# Shaping a minibinder against a strand of SecB

The surface covered in this study lay along a β-strand of the protein-export chaperone SecB from Dyadobacter and extended onto nearby loops and a helix. It offered backbone hydrogen-bonding groups, hydrophobic patches and charged side chains.

The target sequence: MASFRIKKVFLVESTFKLDPSVNPGESVEFTLEVVMTNRQTVDETMIISVEVNVNGFGADRIDLLQMAVRMDGLFDLESDLPGPNEDYLANVNAPAIIYPFIREHIASITAKSGIEAILLPPFNFVEQYQKMQERIDAEGEK

The starting 64-residue minibinder: NLKERAGYLPPELLKDKDGRERVFIFLVIRYPDEDDEIDEEEWEKYKEKLYEEAIERWKKRLQQ

Structure prediction before any mutation:
């Protein structure tokens, strides 16, 4: 069983810029870009970042919205025994804890804006990790 | 909604300064419109343009 404790999830960066020419209540098509980074693992402390960019465009493919959000999670590792390795915790458990906070933040900010609120889709970090491991295995380091 | 395009960052950005791997997820979310006629070739080119722009933004962001 993976054992680590959440110490803190905190906002590091939040930017929002909306083109003032937007029509009130406009629905925005967008790209979602997510990068997850293990910033540091020192002894029994792990710091994981999830960085998100949302770039929205209007019906005519005109850029209307730029958002960037970074949240970091601080975790204590509780493993003196064999169990899920640090890589799994960093790529699955920690991002799965952080990402919902980012979803709420973006929904809250966009709900206050001139556009229709944006709810990010849920994300399956287990499946993402499995795909990453399969790719590594397929590369076949000898 | 049109579905995600999963991809990896360019090789030089796959790892941070400490050698840890990064995971990159790229999605294009589009509102459904029953009357919307889409030229599939133009849509693919547009998605590719958006993806390339995303990679360039992350190149700048992650190298600082």
């Amino acid at each position: 069983m993976a054992s680590f404790r959440i110490k803190k999830v905190f906002l590091v960066e939040s930017t929002f810029k909306l083109d003032p020419s937007v029509n009130p209540g406009e629905s925005v098509e967008f790209t979602l870009e997510v990068v997850m980074t293990n910033r540091q693992t020192v002894d029994e402390t792990m710091i994981i970042s999830v960085e998100v960019n949302v770039n929205g465009f209007g019906a005519d493919r005109i850029d209307l919205l730029q958002m960037a959000v970074r949240m970091d999670g601080l975790f204590d590792l509780e493993s003196d025994l064999p169990g899920p390795n640090e890589d799994y915790l960093a790529n699955v458990n920690a991002p799965a804890i952080i990402y919902p906070f980012i979803r709420e933040h973006i929904a809250s900010i966009t709900a206050k804006s001139g556009i229709e609120a944006i709810l990010l889709p849920p994300f399956n970090f287990v499946e993402q990790y499995q795909k990453m491991q399969e790719r590594i295995d397929a590369e076949g380091e000898k | 909604n049109l579905k995600e395009r999963a991809g990896y960052l360019p090789p030089e950005l796959l790892k941070d300064k400490d050698g840890r791997e990064r995971v990159f997820i790229f999605l294009v979310i589009r509102y459904p419109d029953e009357d919307d006629e889409i030229d599939e070739e133009e849509w693919e080119k547009y998605k590719e343009k958006l993806y390339e722009e995303a990679i360039e933004r992350w190149k700048k962001r992650l190298q600082q």

Every structure and outcome here was computed rather than measured, so each comparison reflects only a model's prediction of binding. In each round, a script mutated the best design so far, called the reference. Mutations always refer to the binder.

## The binder's third strand and the loop after it

Round 1 introduced p.Tyr31Asn in a loop. The starting design had no reliable placement on SecB, so the tyrosine's partners were unknown. The prediction put the two designs about level, and the reference stayed. With a small amide replacing the ring, the binder still could not be placed.

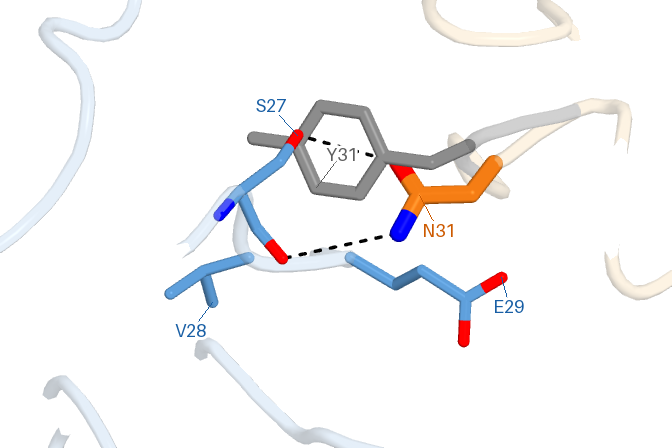
The p.Tyr31Asn site is shown with target Ser27, Val28 and Glu29, the old side chain in gray, the new in orange and target residues in blue. Here and below, any dashes link polar atoms that lie close in one sampled model; some don't hold up in repeat predictions, and the text doesn't count them.

Round 2 combined p.Glu21Arg and p.Phe26His in the third strand, where contacts were equally undefined. The pair came out behind in the prediction and was dropped. Without a dependable pose, neither the charge reversal nor the more polar ring could be blamed.

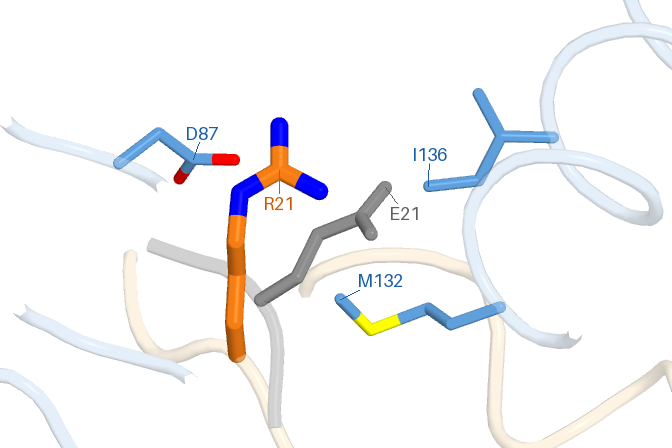
The p.Glu21Arg site is shown with target Asp87, Met132 and Ile136.

Round 3 tried p.Arg20Leu and p.Phe26Tyr on the same strand, again with no known partners. The predicted result was essentially a tie, leaving the reference unchanged. Removing a charge and adding a hydroxyl had not settled the binder's position.

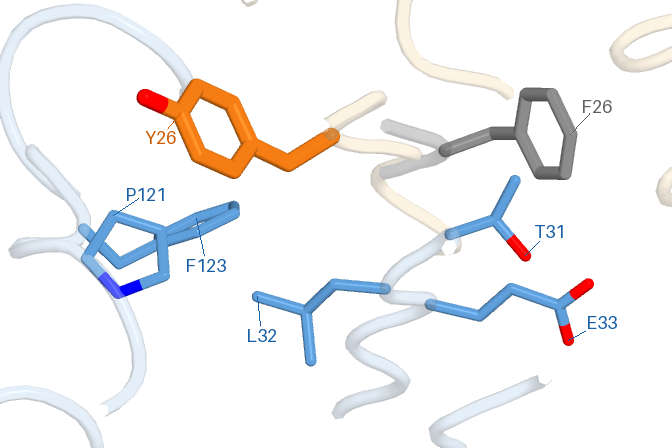
The p.Phe26Tyr site appears with target Thr31, Leu32, Glu33, Pro121 and Phe123.

Round 4 paired p.Leu27Ala in the strand with p.Tyr31Arg in the loop, neither old residue having assignable contacts. This variant came out ahead in the prediction and became the reference. A credible pose emerged, with binder Ala27 hydrogen-bonded backbone to backbone with target Leu32. Binder Arg31 lay against target Ser27, Val28 and Glu29 and hydrogen-bonded to the backbone of Gly58. Alanine may have let the strands approach, while arginine may have suited the acidic neighborhood, but their effects were not separated.

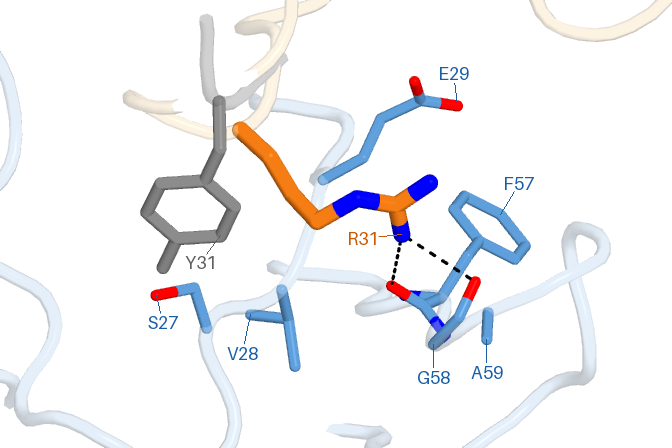
The p.Tyr31Arg site is shown among target Ser27, Val28, Glu29 and Gly58.

## Around the paired strands

Round 5 made p.Leu50Tyr in the binder's helix, where leucine had rested on target Thr31 and Phe57. The variant fell behind in the prediction and was discarded. Its placement became uncertain, perhaps because the larger, rigid ring did not fit leucine's space.

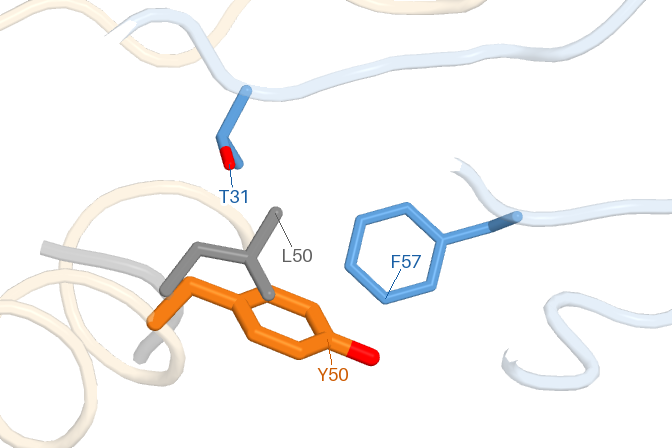
The p.Leu50Tyr variant is laid onto the earlier pose beside target Thr31 and Phe57.

Round 6 brought p.Arg22Phe and p.Arg31Phe. Binder Arg22, in the third strand, had touched target Val35 and Thr37, while Arg31 had engaged target Ser27 through Glu29 and Gly58. The prediction left this variant far behind, and it was rejected. No reliable pose remained. Phenylalanine could not donate arginine's side-chain hydrogen bond to Gly58, a plausible cost, although either mutation might have been responsible.

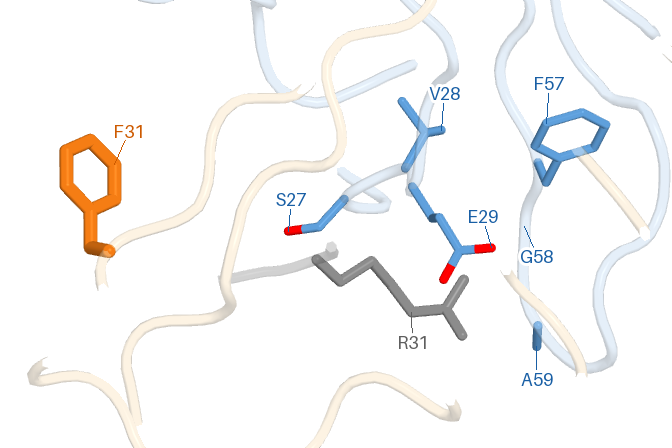
The p.Arg31Phe variant is laid onto the earlier pose near target Ser27, Val28, Glu29 and Gly58.

Round 7 changed three strands with p.Tyr8Phe, p.Leu13Ile and p.Ile25Leu. Binder Tyr8 and Leu13 had lacked consistent target contacts, whereas Ile25 had touched target Val34 and paired with its backbone. The trio came out ahead in the prediction and was carried forward.

The pose shifted. Binder Phe8 met target Pro121 and Phe123, and binder Ile13 met target Met132 and Ile136. Leu25 kept the Val34 interactions and also reached target Met36, Phe125 and Gln128, while preserving a contact with Phe123. Elsewhere, binder Glu12 gained a salt bridge to target Arg135, although binder Arg31 lost its packing against Val28 and Glu29. Broader hydrophobic burial probably helped, but no single mutation could be credited.

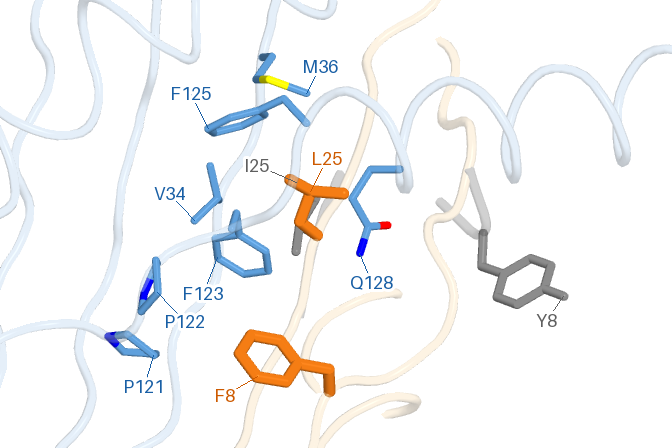
The p.Ile25Leu and p.Tyr8Phe sites appear with target Val34, Met36, Pro121, Phe123, Phe125 and Gln128.

## Side chains along the pairing strand

Round 8 tested p.Ile29Glu. The isoleucine had paired with the backbone of target Phe30 and nestled against Phe30 and Pro121. Glutamate came out far behind in the prediction, so isoleucine stayed. The Phe30 interactions survived, but binder residues 29 and 8 both lost Pro121. A carboxylate gives up favorable interactions with water on entering a nonpolar patch, which likely explained the penalty.

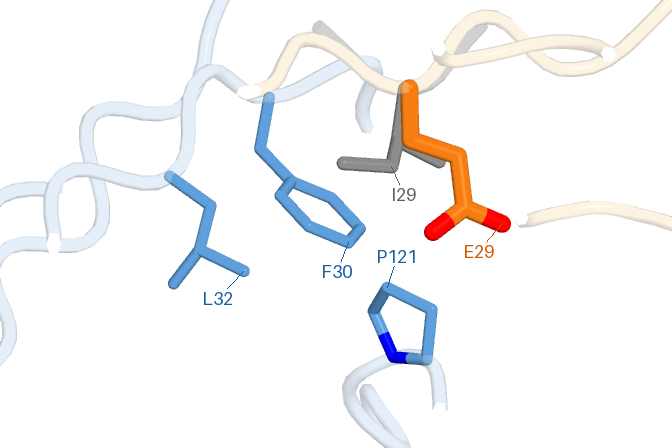
The p.Ile29Glu site is shown with target Phe30, Leu32 and Pro121.

Round 9 introduced p.Arg22His. The arginine had touched and hydrogen-bonded to target Thr37, close to the positive charge of target Arg39. Histidine moved ahead in the prediction and joined the reference. It retained both Thr37 interactions and added contact with target Val35, which binder Phe24 lost. A shorter, mostly neutral side chain may have eased repulsion, though binder Arg20 now approached Arg39 instead.

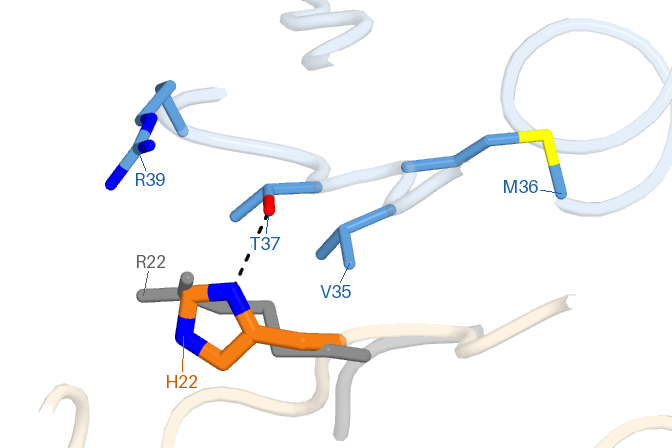
The p.Arg22His site appears beside target Val35, Met36, Thr37 and Arg39.

Round 10 made p.Phe24Gln, replacing a ring that had leaned on target Glu33. In the prediction, the variant trailed far behind and was dropped. Glutamine touched target Val35 instead, and Trp58 in the binder's helix lost contact with target Glu51. The ring may have both covered the target strand and supported the helix's position.

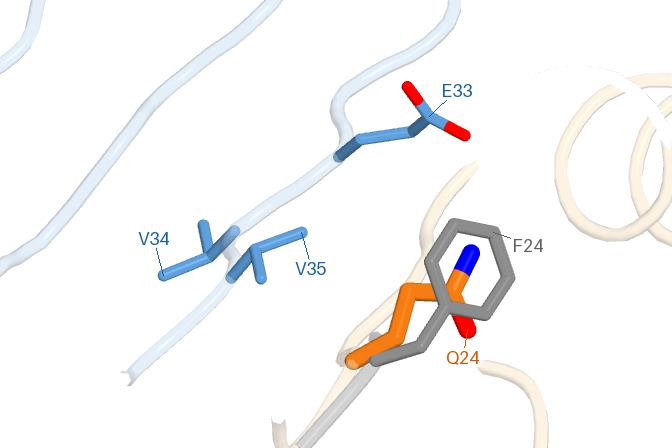
The p.Phe24Gln site is shown with target Glu33, Val34 and Val35.

Round 11 combined p.Phe24Gln, at the same Glu33 contact, with p.Trp43Tyr, at a helix position with no persistent target partner. This pair also came out far behind in the prediction and was rejected. The binder could no longer be placed reliably, and the tyrosine evidently did not compensate for losing Phe24.

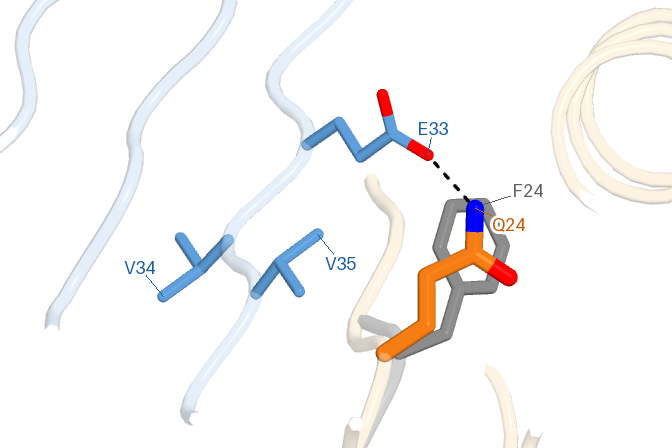
The p.Phe24Gln site of the double mutant appears with target Glu33, Val34 and Val35.

Round 12 joined p.Ala27Leu to p.Arg30Gly. Binder Ala27 had paired with the backbone of target Leu32, and Arg30, in the binder's loop, had touched target Glu29. The prediction placed the variant behind, and neither mutation was kept. Leucine preserved the backbone bond and added packing against Leu32, while glycine only grazed Glu29. Crowding at position 27, lost arginine contact or a more flexible loop could each have contributed.

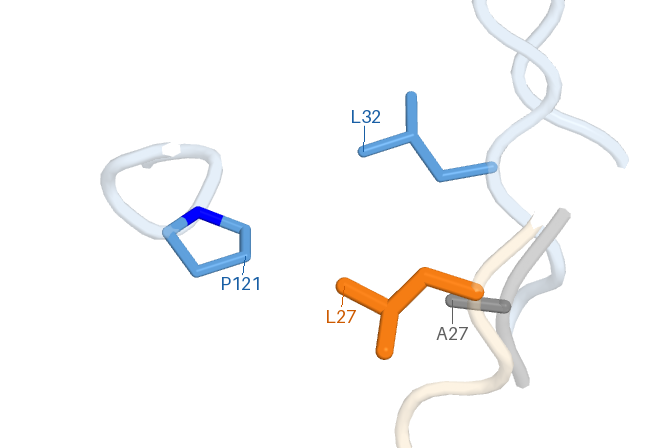
The p.Ala27Leu site is shown with target Leu32 and Pro121.

Round 13 tried p.Phe26Tyr alone, where the ring had covered target Thr31 and Glu33. Tyrosine came out behind in the prediction and was set aside. It touched the same residues, so the contacts did not explain the difference.

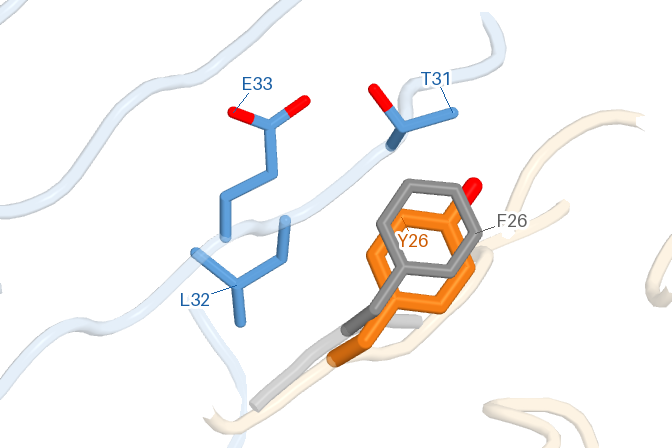
The p.Phe26Tyr site appears with target Thr31, Leu32 and Glu33.

## The flanks and center of the interface

Round 14 made p.Pro11Tyr in a binder loop. Proline had contacted Lys131 and Met132 on the target's helix, with a backbone hydrogen bond to Arg135. The designs finished roughly even in the prediction, so proline remained. Tyrosine kept that bond, added another to Arg135 and touched Gln128, Met132 and Arg135, but lost Lys131. Its new interactions may have been offset by the loss of proline's rigidity.

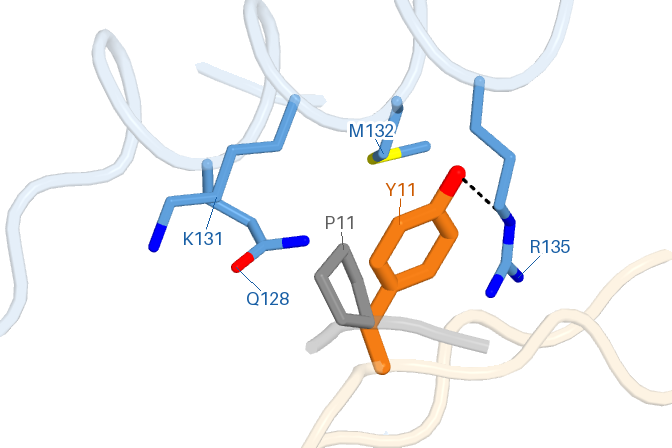
The p.Pro11Tyr site is shown with target Gln128, Lys131, Met132 and Arg135.

Round 15 introduced p.Ala27His, where alanine's contact had been its backbone bond to target Leu32. Histidine landed behind in the prediction and was discarded. That bond persisted, but distant binder Arg20 lost a hydrogen bond to the backbone of target Arg39. Extra bulk may have disturbed the strand pairing, a reading also consistent with the leucine variants.

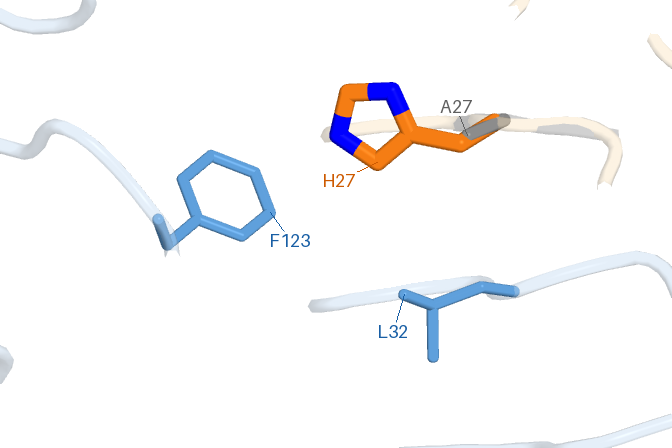
The p.Ala27His site appears beside target Leu32 and Phe123.

Round 16 tested p.Tyr46Arg in the binder's helix, where tyrosine had only brushed target Phe57. The prediction put arginine ahead, and the variant became the reference. Binder Arg46 formed a salt bridge with target Glu29, while binder Arg30 lost its contact there. Trading a marginal aromatic contact for a complementary charge was the likely benefit.

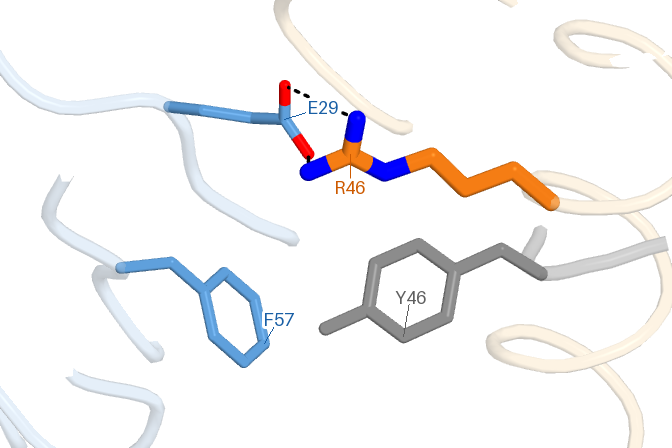
The p.Tyr46Arg site is shown with target Glu29 and Phe57.

## The whole interface

The round 16 design was the best overall, far ahead of the start in the prediction and with a confidently modelled interface. It carried p.Tyr8Phe, p.Leu13Ile, p.Arg22His, p.Ile25Leu, p.Leu27Ala, p.Tyr31Arg and p.Tyr46Arg.

The final sequence: NLKERAGFLPPEILKDKDGREHVFLFAVIRRPDEDDEIDEEEWEKRKEKLYEEAIERWKKRLQQ

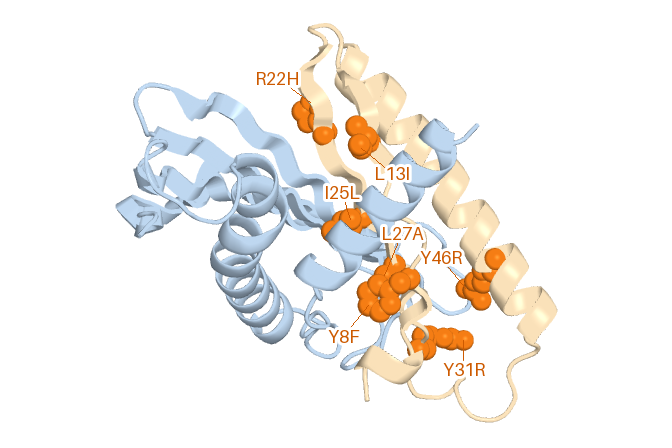
The whole final complex shows the target in pale blue and the binder in pale orange, with side chains that differ from the start as orange spheres.

The predictions favored a binder strand whose residues 23, 25, 27 and 29 paired with the backbones of target Met36, Val34, Leu32 and Phe30. Along that strand, they preferred a small alanine at 27, hydrophobic isoleucine at 29, phenylalanines at 24 and 26, and histidine over arginine at 22. The favored design also placed nonpolar Phe8, Ile13 and Leu25 against the target patch containing Phe123 and Met132, although these were tested only together.

Around this core, the predictions favored complementary charge. Binder Arg31 and Arg46 lay by target Glu29, and the untested Arg57 and Arg61 formed salt bridges with target Glu33 and Glu51. The predictions argued against a negative charge at binder position 29, glutamine at 24, bulk at 27, and tyrosine at 26 or 50.